# A minibinder against a thermonuclease family protein

The starting design is an 81-residue minibinder that rests helices 1 and 3 against a thermonuclease family protein from Pseudomonadota. All structures and outcomes here are computed predictions, untested by experiment.

Target: MLLFLSLPAFAAKGTIAGHCRVVDGDTIWVDASSGNTEVRLQGVAAPEDPREPGGKEATAYMRQICEGEQVRCELDGSKTRGREVGICHVEGNDIGAKVIAAGLARDCPRFSKGRYQNLEQSQARHLAFPGYCSPR

Starting design: SDQAFSQLFDSALLFILSLRMEAAAIAKASGGDGDDGDAAEAEMKAETERVLQELALPVSQTSSSKVKRKFAKFVETVYSD

The predicted pose of the binder on its target:
């Protein structure tokens, strides 16, 4: 617990913090005076908004839990389509875990390495599952 | 507490979103204007209003600006199409 208050060096894979601005159910911006960073939530597969069933709802839920809130993201050092990839917390809660536990997104095991597997709801099995989420 | 209100808003929104997804699925199955689809939409709208009314009183009784801000976001979300 006390080690969590010890911030990692901000230069490497990095921890960033700022205000959350929601793009959709698995993507946010972290807006800070030092700059704005788009973050794809690691291991989370939300349906495409608005194209796929459930996409609007995943976006709405993410807005409730994140929009305008202070968010902290631990970046893994990878990028996808120019976006950083990371795990983000609001008020100490992993927002990727929350959207999956709500049944509005799926675990993406190739990238989560099973982190959210036990949180995925049965009703989420009807949501789109991207081919890249299959384990190797 | 602020955390209790946050959890309440999150749960209430999930309940409303679940009703919306169910109503949309019923409407799609009936071609968009069937009696079952109309009834499901009406129930969803009535429950949304009931939830808003039930939350408004305890929110009005708190002095927490954070809770009031989160409730405003909740209200905006449920009324956006």
């Amino acid at each position: 617990m006390l080690l969590f208050l010890s911030l990692p060096a901000f230069a490497a894979k990095g921890t960033i913090a700022g205000h959350c601005r929601v793009v959709d159910g698995d993507t946010i911006w972290v807006d800070a005076s030092s700059g704005n960073t788009e973050v794809r939530l690691q291991g989370v597969a939300a349906p495409e908004d608005p194209r796929e069933p459930g996409g609007k709802e995943a976006t709405a839920y993410m807005r409730q839990i994140c929009e305008g809130e202070q968010v902290r993201c631990e970046l893994d050092g990878s990028k996808t389509r120019g976006r950083e990839v990371g795990i983000c917390h609001v008020e100490g809660n992993d927002i990727g875990a929350k959207v999956i536990a709500a049944g509005l997104a799926r675990d993406c095991p190739r990238f989560s390495k099973g982190r959210y597997q036990n949180l995925e709801q049965s009703q989420a099995r009807h949501l789109a599952f991207p081919g890249y989420c299959s384990p190797r | 507490s602020d955390q209790a209100f946050s959890q309440l808003f999150d749960s209430a929104l999930l309940f409303i979103l679940s009703l919306r997804m169910e109503a949309a699925a019923i409407a799609k199955a009936s071609g968009g204007d069937g009696d079952d689809g109309d009834a499901a939409e009406a129930e969803m709208k009535a429950e949304t209003e009931r939830v808003l009314q039930e939350l408004a009183l305890p929110v009005s009784q708190t002095s927490s600006s954070k809770v009031k801000r989160k409730f405003a976001k909740f209200v905006e979300t449920v009324y956006s199409d």

On helix 1, binder L13, L14, L17 and M21 cover a patch around target Y61, while binder D10 pairs with target K98. Helix 3 lies across target Q64 and offers positive charges to target E69 and E91. Each design mutates the best design so far and is compared with it.

## Helix 1 and the target's helical face

Problem 1. Binder D10 packs against target I65 and forms a salt bridge with target K98. I'm tempted to drop D10→R from the panel. Would I miss a better binder?

Solution. No, drop it; predicted binding declines sharply. No reliable pose emerges, plausibly because arginine repels target K98.

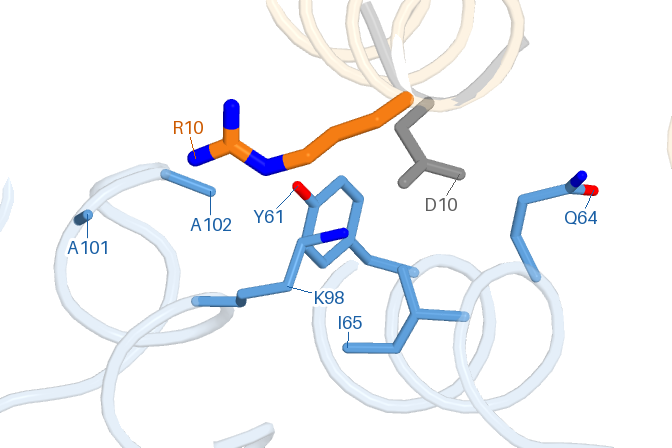
D10→R overlaid on the earlier pose near target I65 and K98, with the old side chain gray, the new one orange and target residues blue. These views use one predicted model apiece and draw its polar contacts as dashes; some don't hold up in repeat predictions, and the text doesn't count them.

Problem 2. Binder D10 pairs with target K98, binder F74 packs and backbone-bonds with target Q64, and binder T77 touches target A60. Is D10→E with F74→I and T77→V an upgrade or a downgrade?

Solution. A predicted downgrade. The new residues keep those contacts, but binder E10 trades target I65 for Y61, and binder L14 and L17 lose some packing. No single mutation can be blamed.

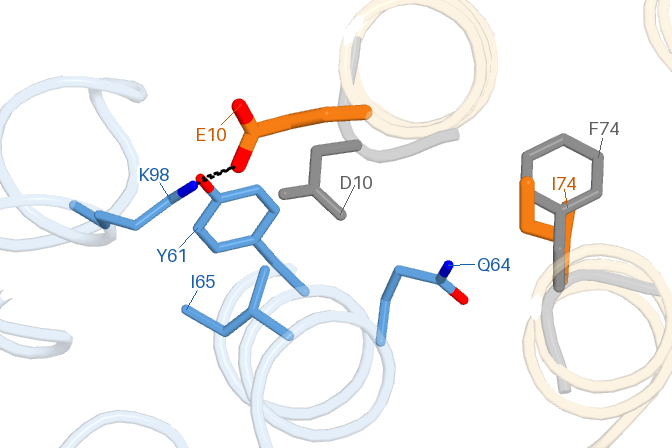
D10→E and F74→I with target Y61, Q64, I65 and K98.

Problem 3. Binder L17 covers target E57, A60 and Y61, binder R69 pairs with target E69, and binder D81 has no steady partner. After L17→F, R69→K and D81→E, does the binder attach better?

Solution. No, it is predicted to attach far less well. Binder F17 keeps only target E57, binder K69 loses the salt bridge, and binder E81 merely grazes target K56. The packing and charge losses may add up.

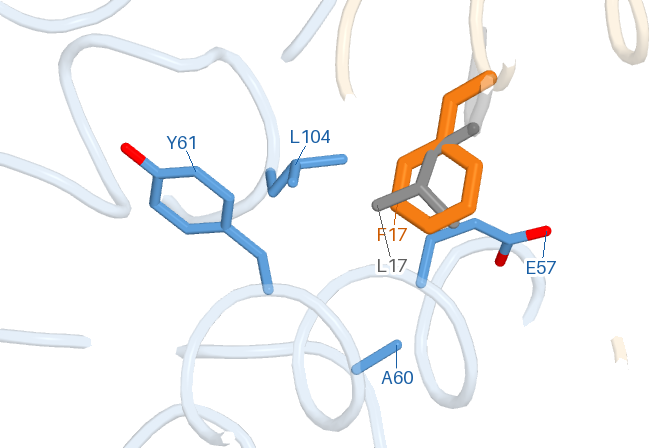
L17→F with target E57, A60, Y61 and L104.

Problem 4. Binder F9 only brushes target Q64. Does F9→R favour binding or disfavour it?

Solution. The prediction strongly disfavours it, and the pose becomes uncertain. So faint an original contact explains little; positive charge near target K98 may be unwelcome.

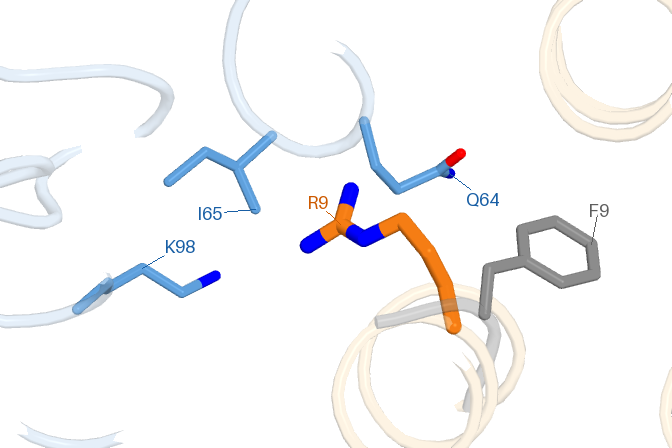
F9→R overlaid on the earlier pose near target Q64, I65 and K98.

Problem 5. Binder L14 nestles against target A102 and L104. Is L14→W worth synthesizing for tighter binding?

Solution. No, it is predicted to bind much worse, with no dependable pose. Tryptophan is probably too bulky here.

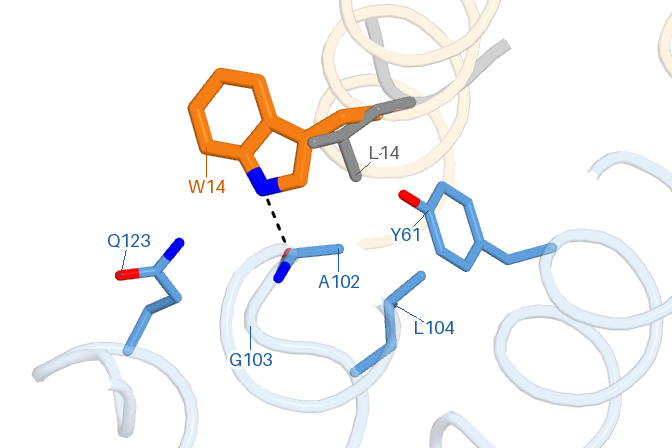
L14→W with target Y61, A102 and L104.

Problem 6. Binder M21 lies against target E57 and L104. Would dropping M21→K mean missing a better binder?

Solution. No, expected binding falls steeply. Lysine finds no steady partner, even with target E57 nearby, and binder L14 and L17 lose packing. The site seems to prefer a nonpolar chain.

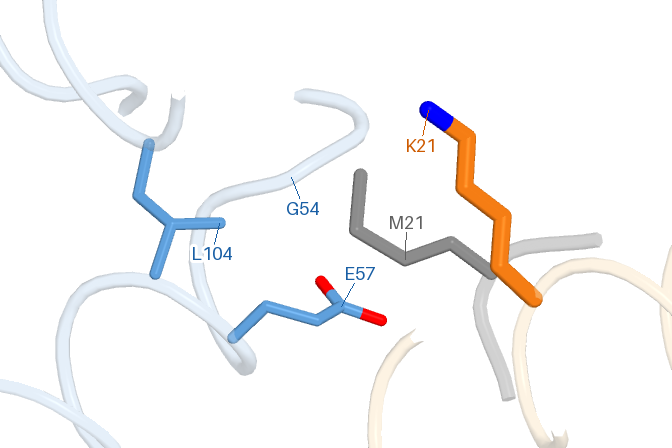
M21→K with target G54, E57 and L104.

## The charged flanks and their neighbours

Problem 7. Binder D10 pairs with target K98, and binder L17 covers target E57, A60 and Y61. Binder K73 hydrogen-bonds to the backbone of target R63, Q64 and E67 and pairs with target E69. Is D10→E with L17→F and K73→Y an upgrade or a downgrade?

Solution. Neither; it is a predicted sideways move. Binder E10 keeps its salt bridge, F17 rests on target E57 and L104, and binder Y73 only leans on target E67. New bonds from binder K66 and K70 may compensate.

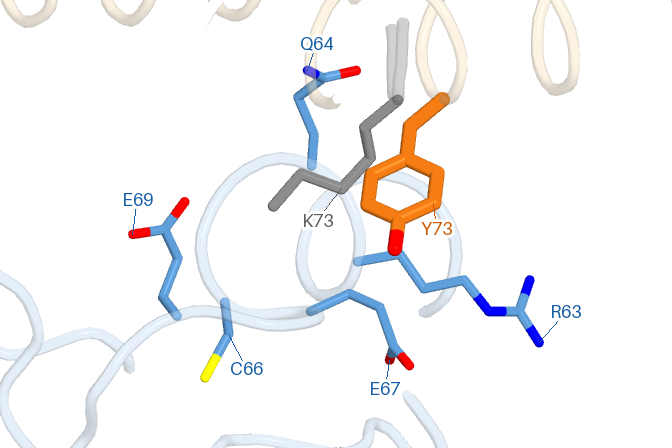
K73→Y with target R63, Q64, E67 and E69.

Problem 8. Binder D10 touches target I65 and K98. Does the binder attach better after D10→A?

Solution. No, modelled attachment is far weaker. Alanine touches target Y61 instead, the pose shifts, and binder R69 and K70 lose their salt bridges. The acid probably anchors the binder.

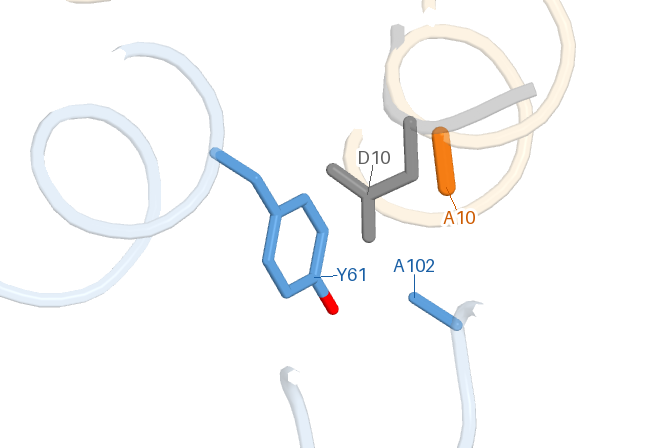
D10→A near target Y61 and A102, with the old binder overlaid on the new pose.

Problem 9. Binder D10 still contacts target I65 and K98. Does D10→E alone favour binding or disfavour it?

Solution. The prediction favours it, making this the best design so far. Both contacts persist, and binder K70 gains a backbone hydrogen bond with target Q64, although binder F74 stops packing there. The longer acid may reach its partner more comfortably. Its benefit was apparently masked by the accompanying mutations in designs 2 and 7.

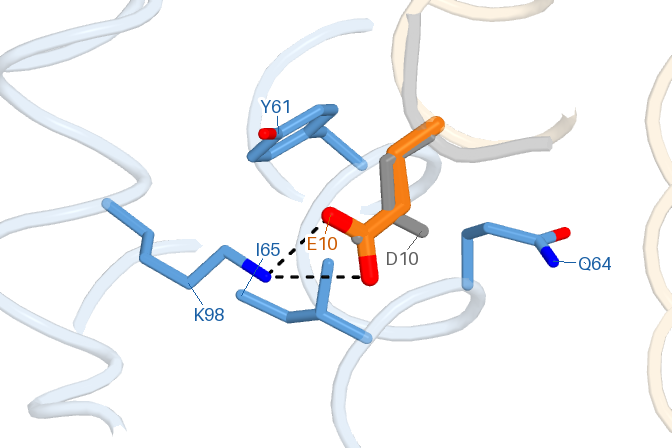
D10→E with target Y61, Q64, I65 and K98.

Problem 10. Binder F9 skims target Q64, binder L13 packs against target Y61 and Q64, and binder R69 pairs with target E69. Is F9→H with L13→Y and R69→N worth synthesizing?

Solution. No, predicted binding is much worse and the pose unreliable. Crowding at binder position 13 or the lost charge could be responsible.

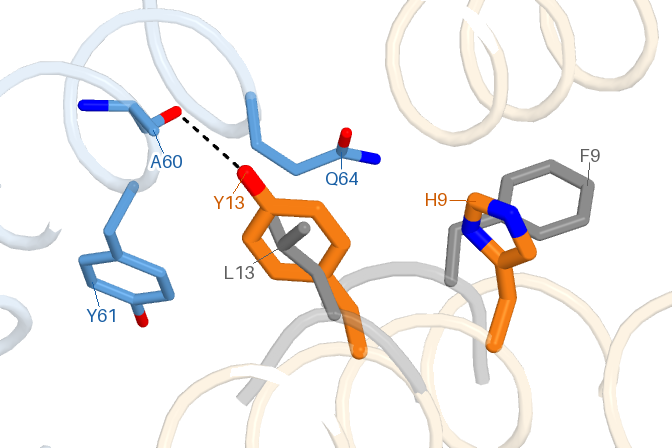
L13→Y and F9→H with target A60, Y61 and Q64.

## Helices 2 and 3

Problem 11. Binder G34, on helix 2, has no steady target contact. If I drop G34→S, do I miss a better binder?

Solution. No, it is expected to bind about the same, presumably because serine also stays clear of the target.

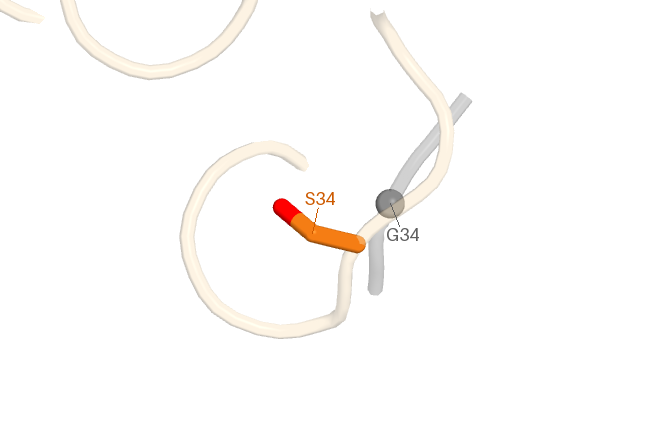
G34→S, with no target residue close enough to draw.

Problem 12. Binder F74 makes a backbone hydrogen bond with target Q64. Is F74→Q an upgrade or a downgrade?

Solution. A large predicted downgrade. That bond survives, but binder E10 leaves target I65 and K98 for Y61. The aromatic ring may help hold the binder's helices in position.

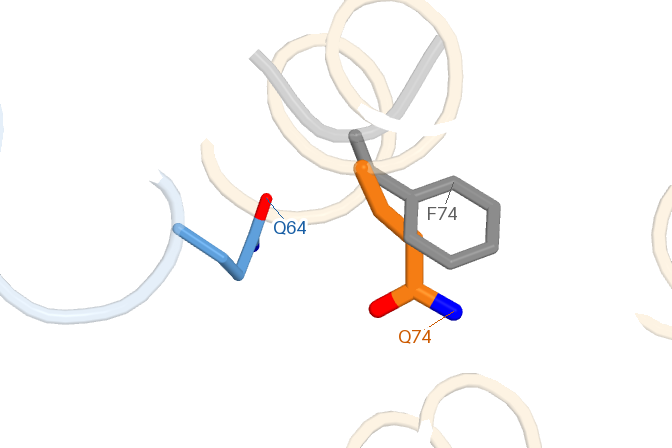
F74→Q beside target Q64.

## Around target Y61 and Q64

Problem 13. Binder L13 covers target Y61 and Q64, binder L14 meets target A102 and L104, and binder K70 bonds with target Q64 and E91. Do L13→K, L14→Q and K70→V make the binder attach better?

Solution. No, computed attachment is far poorer, with no trustworthy pose. Polar groups on the nonpolar face and a missing salt bridge are both plausible causes.

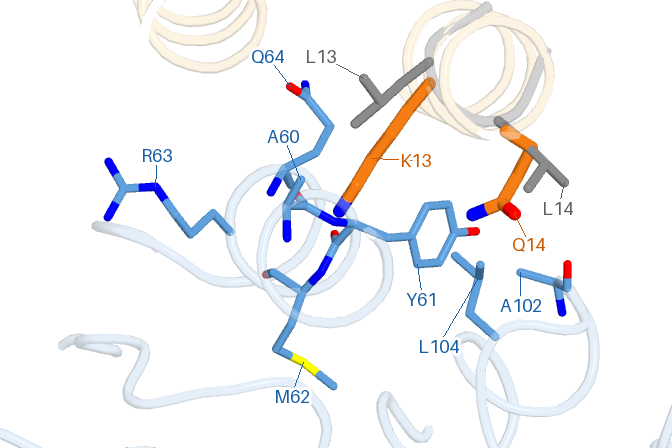
L14→Q and L13→K overlaid on the earlier pose near target Y61, Q64, A102 and L104.

Problem 14. Binder M21 touches target E57, while binder R69 and K70 pair with target E69 and E91 respectively. Do M21→W, R69→G and K70→Y favour binding or disfavour it?

Solution. Together they strongly disfavour predicted binding, leaving the pose undefined. Added bulk, lost charges and a helix-loosening glycine could each contribute.

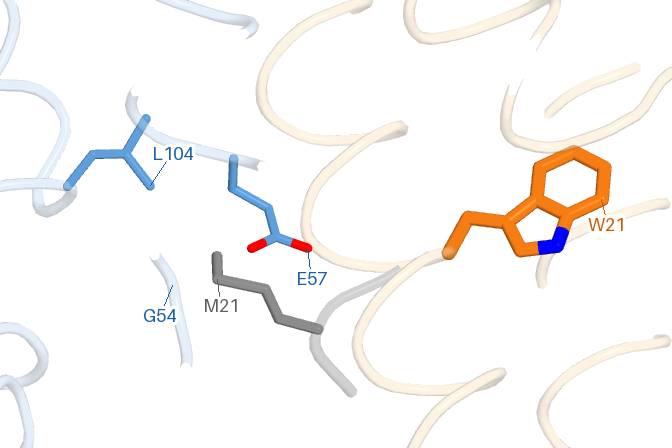
M21→W overlaid on the earlier pose near target G54, E57 and L104.

Problem 15. Binder L17 covers target E57, A60 and Y61, and binder R69 and K70 pair with target E69 and E91. Is L17→I with R69→K and K70→R worth synthesizing?

Solution. No, it is predicted to bind worse. Binder R70 reaches both target E69 and E91, but binder K69 loses contact, and binder I17 exchanges target A60 and Y61 for L104. Even conservative swaps seem to disturb the fit.

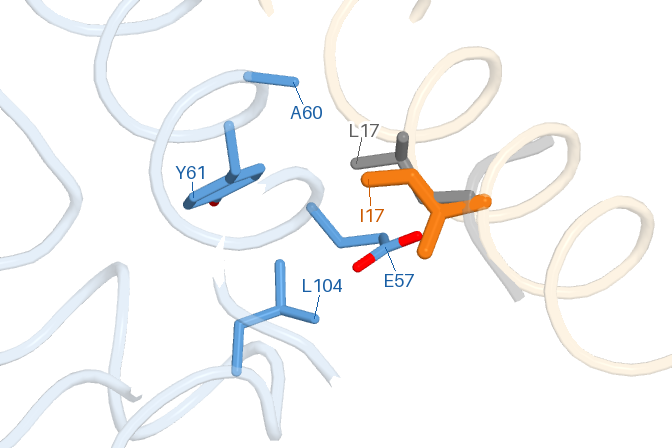
L17→I with target E57, A60, Y61 and L104.

Problem 16. Binder L14 meets target A102 and L104, binder S30 has no steady partner, and binder T77 touches target A60. Would dropping L14→A with S30→A and T77→I mean missing a better binder?

Solution. Yes, keep it; predicted binding improves, and this becomes the best design so far. Binder I77 spans target A60, R63 and Q64, binder A14 touches target Y61, and binder A30 remains unengaged. Less bulk at position 14 and more at 77 may seat the helices better, though no mutation can be credited alone.

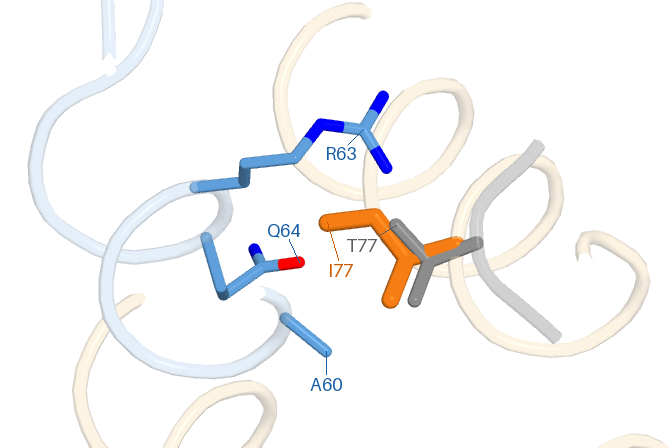
T77→I with target A60, R63 and Q64.

Problem 17. Binder K73 bonds to the backbone of target R63, Q64 and E67 and pairs with target E69. Is K73→Q an upgrade or a downgrade?

Solution. Neither, by prediction, so the lysine stays. Glutamine keeps the bonds to target R63 and E67, and binder K70 switches from target E91 to E69, perhaps covering for the lost charge.

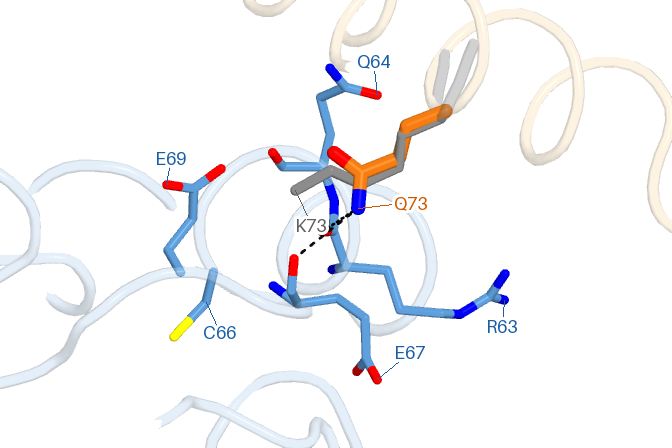
K73→Q with target R63, Q64, E67 and E69.

## The interface as a whole

The best design overall is design 16, carrying D10→E, L14→A, S30→A and T77→I. Its interface is confidently modelled, and it is predicted to bind better than the start.

Final design: SDQAFSQLFESALAFILSLRMEAAAIAKAAGGDGDDGDAAEAEMKAETERVLQELALPVSQTSSSKVKRKFAKFVEIVYSD

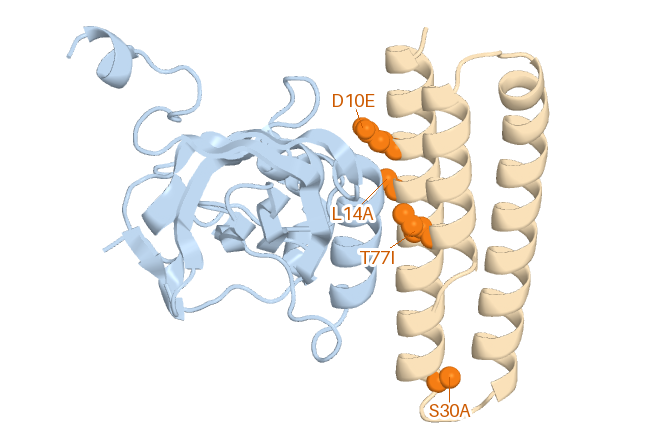
The final complex, with the target pale blue, the binder pale orange and the changed side chains as orange spheres.

On binder helix 1, the predictions favour an acid at position 10, preferably glutamate, facing target K98. They favour nonpolar L13, L17 and M21 over the target's E57–Q64 stretch, with alanine fitting at binder position 14. On helix 3, they favour F74 and, as part of the combination tried, I77 beside target Q64. Binder K66, R69 and K70 supply positive charge for target E69 and E91, while binder position 73 tolerates glutamine as well as lysine.

The predictions argue against arginine at binder position 9 or 10, alanine at 10, tryptophan at 14, lysine at 21 and glutamine at 74. Replacements for binder L13, L17 and R69 never improve a design, though they are tried only in combinations.